Student: The target is the HicB-like antitoxin of toxin-antitoxin system domain-containing protein from the Microgenomates group.

Target sequence: MAKMRKRSILNFQVLITQDEDGMFVAVAPAIPGCHAQGSTYEEALVNIKDAMKLCLEVAKKDVKYRGKIDWPESKKNPKLLGIINIPIPSSMRAE

Starting minibinder: ERVIYRVRVDGTEYELSRPPRYLLEEVIRVRATELDDGRYRLRIVAYDRDGELVVFVVPGRRVA

The two are predicted to dock like this:
Amino acid sequence: MAKMRKRSILNFQVLITQDEDGMFVAVAPAIPGCHAQGSTYEEALVNIKDAMKLCLEVAKKDVKYRGKIDWPESKKNPKLLGIINIPIPSSMRAE
Amino acid sequence: ERVIYRVRVDGTEYELSRPPRYLLEEVIRVRATELDDGRYRLRIVAYDRDGELVVFVVPGRRVA
């Protein structure tokens, strides 16, 4: 068995949504301030990966920011069970 | 209300295809890379009004 030196693999969840104008919007919830957009799903995916790399580069040099990241455990990755809509009665309206 | 965001990189001005939903208070770094279709990928590192880091990667277009 060959011993290989490998970089760690960090599995961050990404949420990609599409707004009313058709723009794809991506965020990485575990990485504060990490945002991207694209005109297609694939472009948004490329851009959020790029944004995540930038955030991780900042985290290398900024201990305070590094501490705000919800770092995944490689052995115990949380399992996504669902994303659901929960209606909340409200007198407020967004238009 | 619509907000138009433009950033300047080395004398060239770019407009974001979609403005961010919150204010960017202090822009630290912007880089622009041309895409195959003539648009640009804008990589923006900034702080918001509360001093929190924001990294935003979006398509844009050259305007000047």

Tutor: All structures and binding changes here are computed predictions, not measurements.

Student: The first candidate is L35→M + V54→A. Binder L35, on strand 3, grazes target E43, and V54, on strand 5, grazes target G33 and H35. What happens?

Tutor: The pair is predicted to be neutral, so the starting design remains the parent. M35 rests against target E43, while A54 brushes only target G33 and binder F56 loses its packing with target Q37. Small gains and losses may cancel.

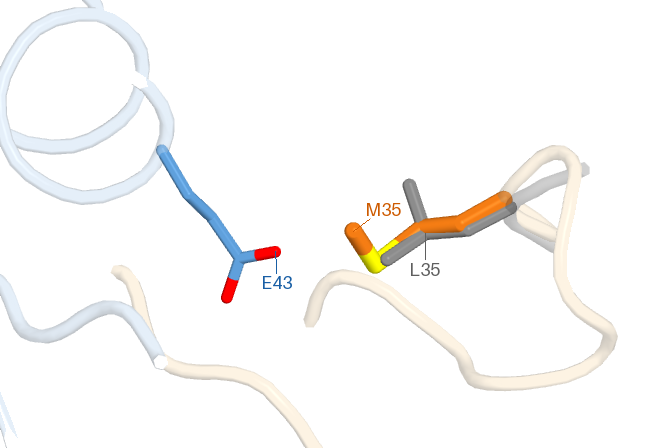
L35→M beside target E43, with the old side chain gray, the new one orange and the target blue. In every panel, a dashed line is a polar contact in that particular model; the text follows the consensus of the predictions, so the two can differ.

Student: What about Y22→L + L23→P + L53→P? In a binder loop, Y22 lies against target H35 and hydrogen-bonds to it, while L23 has no stable contact. L53, on strand 5, meets target V58 and Y65.

Tutor: This candidate is predicted to bind more tightly and becomes the parent. L22 keeps the packing without the hydrogen bond, P23 stays free, and P53 meets the same partners. Binder E52 gains packing with target K68, while F56 loses it with target Q37. The prolines may stiffen a useful backbone shape, but no substitution can be credited alone.

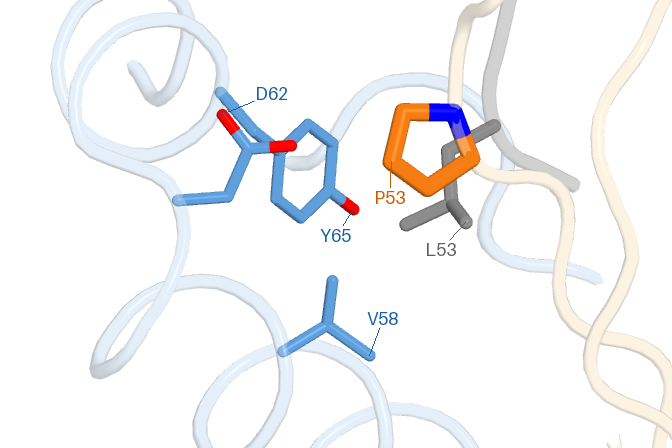
L53→P with target V58, D62 and Y65.

Student: And R29→W + V54→G + V57→Q? R29, on strand 3, skims target L54 and E57, and V54 skims target G33 and H35. V57, on strand 5, pairs its backbone with target H35 and Q37 and nestles against the target helix at N47, D50 and A51.

Tutor: These are predicted to impair binding severely. The binder cannot be placed reliably, so its new contacts are unknown. Plausibly glutamine is too long and polar for valine's place, and glycine loosens the pairing strand.

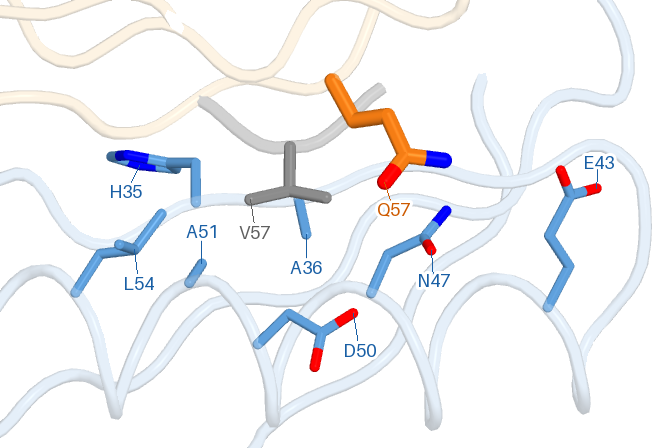
V57→Q with target H35, N47, D50 and A51.

Student: Next is R39→H + V55→I. R39, on strand 4, forms a salt bridge with target E43. V55, on strand 5, makes backbone hydrogen bonds to target G33 and H35 and sits against target A51, L54 and C55.

Tutor: It is predicted to bind more weakly than the parent. I55 keeps valine's contacts, and binder V45 replaces R43 against target L54, but H39 has no lasting partner. The missing salt bridge is the likelier cause, since histidine is shorter and mostly uncharged.

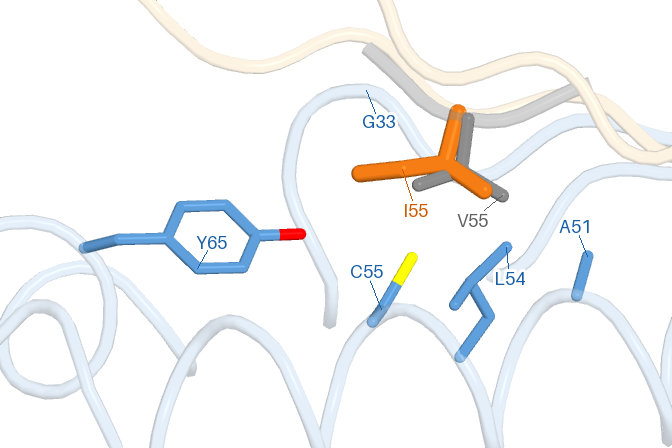
V55→I among target G33, A51, L54 and C55.

Student: How does R18→S + R39→Q + V54→L fare? Loop residue R18 forms salt bridges with target D19 and D21 and lies along target M23. R39 pairs with target E43, and V54 brushes target G33 and H35.

Tutor: The set is predicted to be strongly deleterious, with no dependable bound arrangement. Removing positive charges from two separate acidic sites probably contributes.

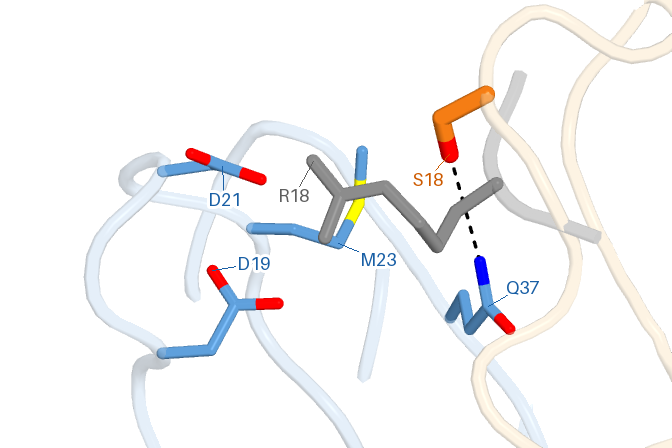
R18→S with target D19, D21, M23 and Q37.

Student: What of R18→L + V55→N + F56→S? R18 engages the target's acidic loop, V55 its strand edge and helix, and F56, also on strand 5, leans on target H35.

Tutor: This candidate is predicted to bind far more weakly, and its placement is uncertain. Leucine cannot form salt bridges, asparagine brings a polar amide to a hydrophobic patch, and serine lacks the ring. Any of these could matter.

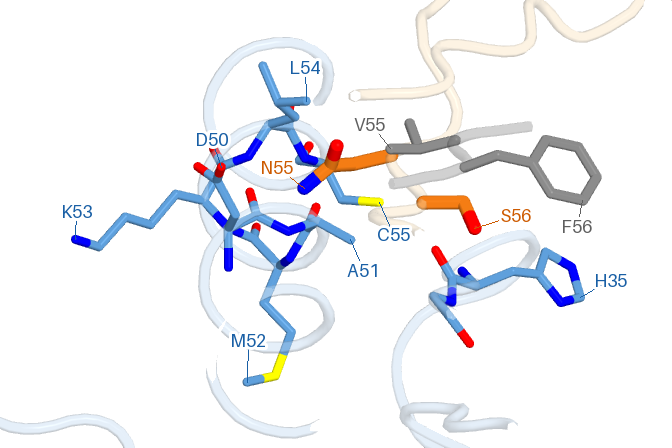
V55→N + F56→S laid onto the parent's pose, near target H35, A51, L54 and C55.

Student: Consider R8→E + Y47→R, on strands 1 and 4. Neither old residue touches the target consistently.

Tutor: Together they are predicted to improve binding, giving a new parent. Neither new side chain has a stable target contact. However, binder R41 gains a salt bridge with target D50 and P59 reaches target E43, while E52 loses its packing with target K68. The effect seems indirect, and the contacts don't reveal how it arises.

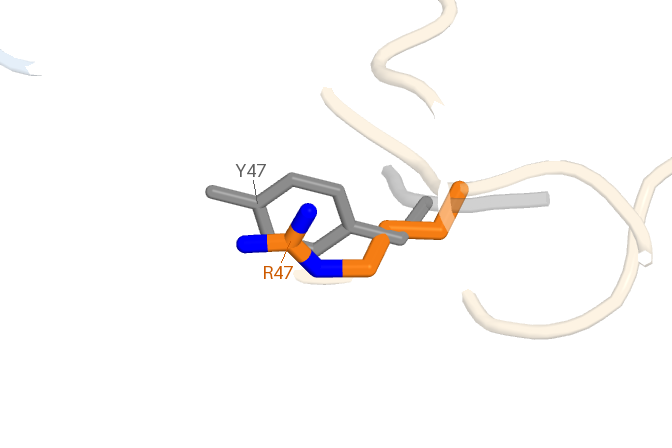
Y47→R, with no target residue near enough to draw.

Student: Then S17→P + T33→E + D37→P? S17 and D37 are in loops, T33 is on strand 3, and none has a regular target partner.

Tutor: The combination is predicted to be deleterious. The prolines stay off the interface, but E33 lies close to target D50, suggesting charge repulsion. Binder R18 also loses its backbone hydrogen bond to target Q37, and P59 leaves target E43.

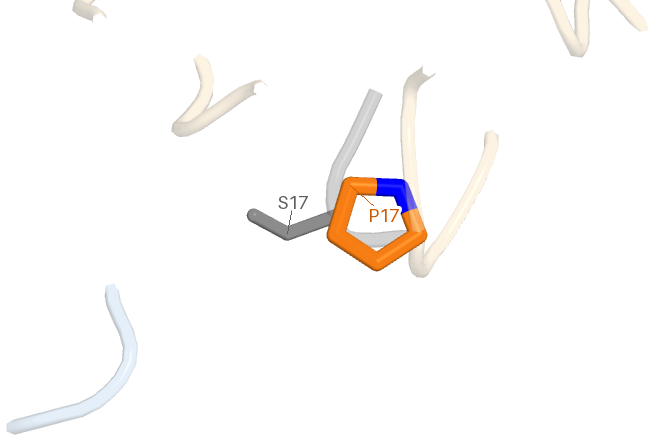
S17→P, with no target residue within drawing range.

Student: What follows from I4→P + R21→D + V54→I? Loop residue I4 has no stable contact, R21, also in a loop, forms salt bridges with target D19, E20 and D21, and V54 grazes target G33 and H35.

Tutor: They are predicted to be neutral, and the parent stays. Binder D21 loses the bridges, P4 stays free, and I54 skims only target G33. Binder P20 settles against target H35, though R18's backbone bond to target Q37 and P59's contact with target E43 disappear. R21's bridges may be worth little, as is common for exposed ion pairs, or the new packing may compensate.

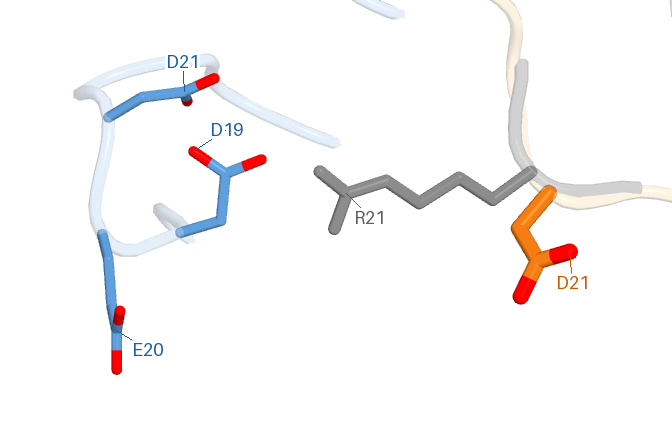
R21→D beside target D19, E20 and D21.

Student: How about S17→P + E25→V + V58→A? Neither S17 nor strand 3's E25 holds the target, while binder V58, on strand 5, rests on target Q37.

Tutor: This is predicted to impair binding. A58 only brushes target Q37 and N47, P17 grazes target M23, and V25 stays free. Binder F56 gains packing with target A36 and Q37, but alanine may cover too little. As in the other S17→P candidate, R18's backbone bond is lost, so proline may also disturb that loop.

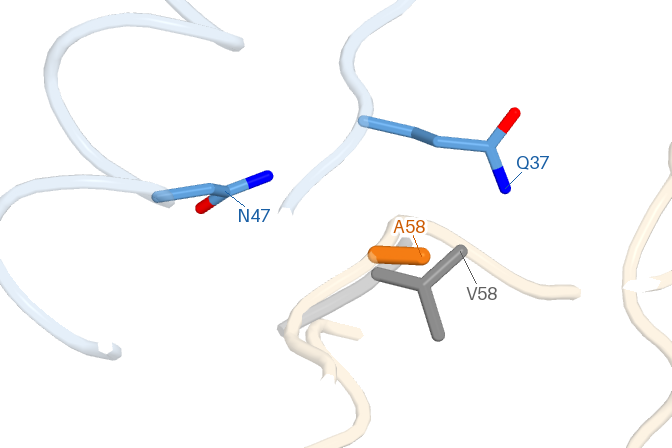
V58→A with target Q37 and N47.

Student: Take P19→N + R43→F. Loop residue P19 lightly touches target Q37. R43, on strand 4, forms a salt bridge with target D50 and lies against target L54.

Tutor: The candidate is predicted to bind more weakly. N19 keeps the light touch, while F43 presses on target D50 without offering a countercharge. An aromatic ring probably suits that acid less well than arginine does.

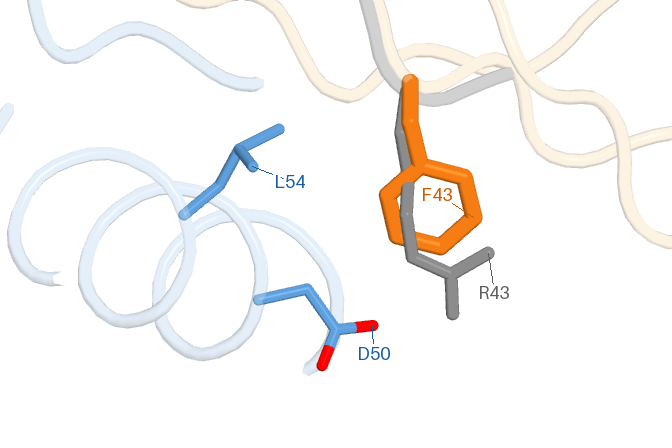
R43→F beside target D50 and L54.

Student: And R41→Y + P59→S? R41, on strand 4, hydrogen-bonds to target N47 and pairs with target D50. P59, on strand 5, sits against target Q37, G38 and E43.

Tutor: These are predicted to impair binding greatly, leaving no trustworthy model of the complex. Losing both a charge pair and proline's compact packing might release this end of the interface.

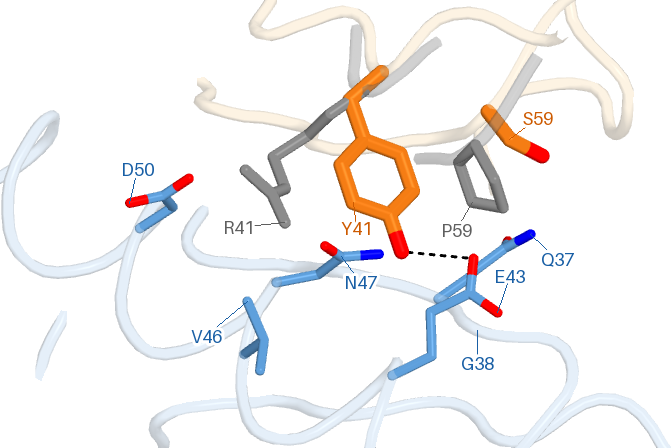
R41→Y + P59→S with target Q37, G38, E43, N47 and D50.

Student: What does R18→K + R39→Y + P53→L do? R18 contacts target D19, D21, M23 and Q37, R39 bridges to target E43, and P53 meets target V58 and Y65.

Tutor: It is predicted to be deleterious. K18 keeps most contacts but lacks arginine's side-chain hydrogen bond to target Q37. Y39 trades the salt bridge for packing against target E43 and hydrogen bonds to it and target S39. L53 keeps proline's partners, and binder R41 loses its bridge to target D50. Weaker charge pairing may be responsible, though undoing the proline could contribute.

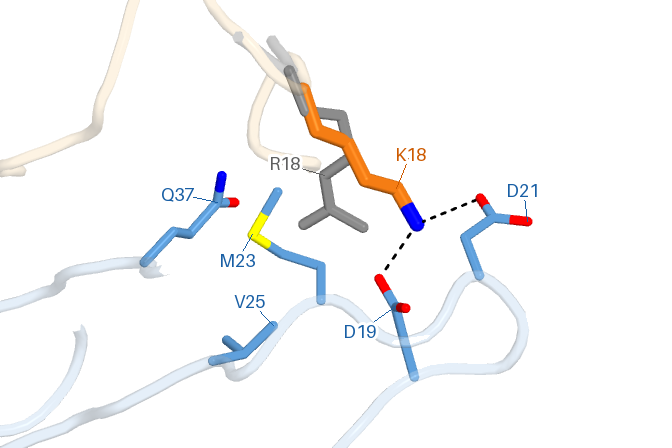
R18→K with target D19, D21, M23 and Q37.

Student: Now V27→P + V54→I. V27, on strand 3, has no lasting target contact, and V54 skims target G33 and H35.

Tutor: The pair is predicted to impair binding. Contacts at both positions are unchanged. Binder R47 gains a bridge to target D62, but R41 loses its bridge to target D50 and R18 its backbone bond to target Q37. Since V54→I also appears in a neutral candidate, suspicion falls on proline, which can disrupt a sheet's hydrogen bonding.

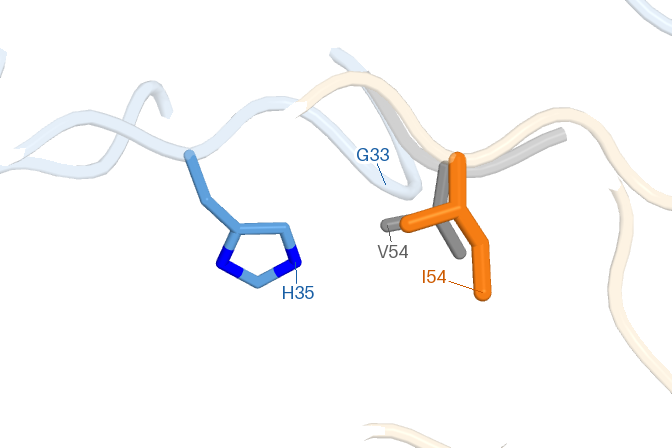
V54→I beside target G33 and H35.

Student: What about R21→P + R39→W? R21 pairs with the target's acidic loop, and R39 with target E43.

Tutor: This candidate is predicted to bind much more weakly. P21 lies against target H35, W39 finds no stable partner, and binder P59 slips off target G38 and E43. R21's bridges seem dispensable in the R21→D candidate, so losing R39 or constraining the loop with proline is the likelier explanation.

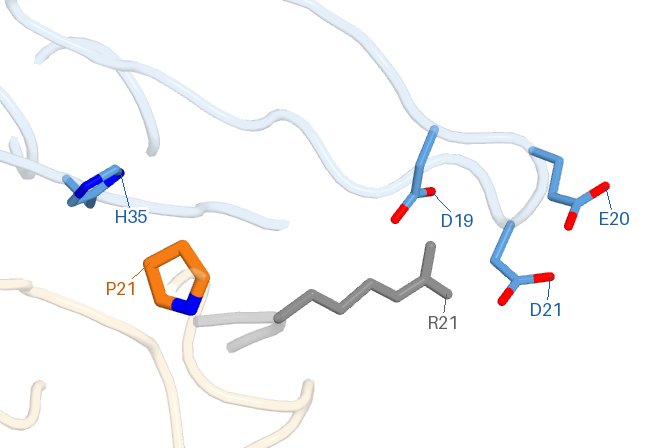
R21→P with target D19, E20, D21 and H35.

Student: And R43→M + E52→S? R43 contacts target D50 and L54, while E52, on strand 5, forms salt bridges with target K64 and K68.

Tutor: Together they are predicted to be deleterious. M43 keeps only the packing with target L54, and S52 manages a hydrogen bond to target K68. These uncharged contacts apparently cannot make up for the salt bridges.

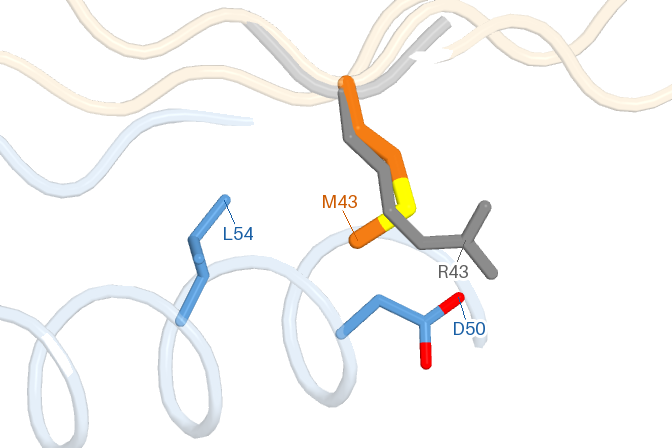
R43→M beside target D50 and L54.

Student: How does L22→Q + R41→E + V54→M fare? L22 rests on target H35, R41 holds target N47 and D50, and V54 brushes target G33 and H35.

Tutor: It is predicted to bind far more weakly. Q22 loses its contact, and M54 remains marginal. E41 puts a negative charge near target D50, which also loses its bridge to binder R43. Repulsion there is a likely contributor.

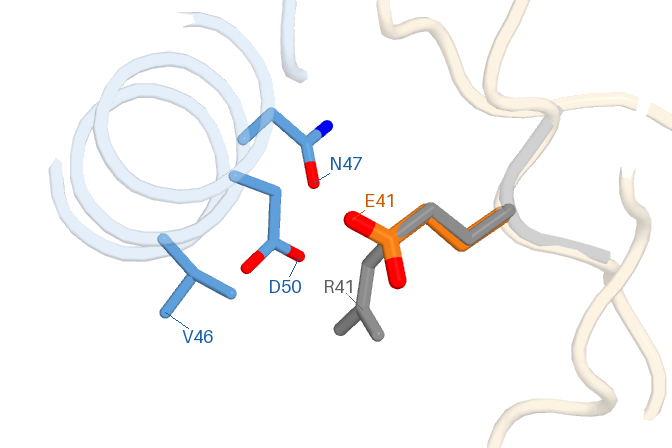
R41→E with target V46, N47 and D50.

Student: Which design comes out best overall?

Tutor: The parent carrying Y22→L + L23→P + L53→P and R8→E + Y47→R. It is predicted to bind far more tightly than the start, with a confidently modelled interface.

Its sequence: ERVIYRVEVDGTEYELSRPPRLPLEEVIRVRATELDDGRYRLRIVARDRDGEPVVFVVPGRRVA

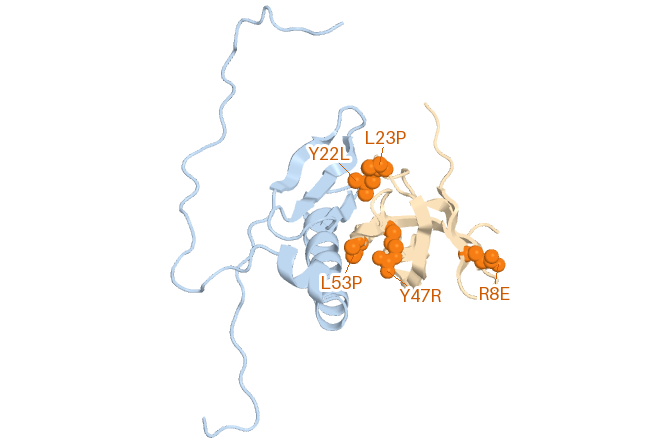
The final complex, with the target pale blue, the binder pale orange and side chains that differ from the start as orange spheres.

Student: So what does this target want from a binder?

Tutor: The predictions favor a binder strand that pairs its backbone with target G33, H35 and Q37. Compact hydrophobic side chains at binder 55 and 57 fit against the target helix, supported by nonpolar packing from binder L22, P53, F56, V58 and P59.

Around that core they favor complementary charges: arginine at binder 18 for target D19 and D21, at 39 for target E43, and at 41 and 43 for target D50, plus glutamate at 52 for target K64 and K68. Binder positions 21, 35 and 54 tolerate some changes.

They disfavor polar replacements in the strand's core, acids near target D50, and losing those arginines. Proline depends on its setting, appearing in a predicted gain at binder 23 and 53 but in losses at 17, 21, 27 and 37. Because every candidate combines substitutions, each of these preferences remains an inference.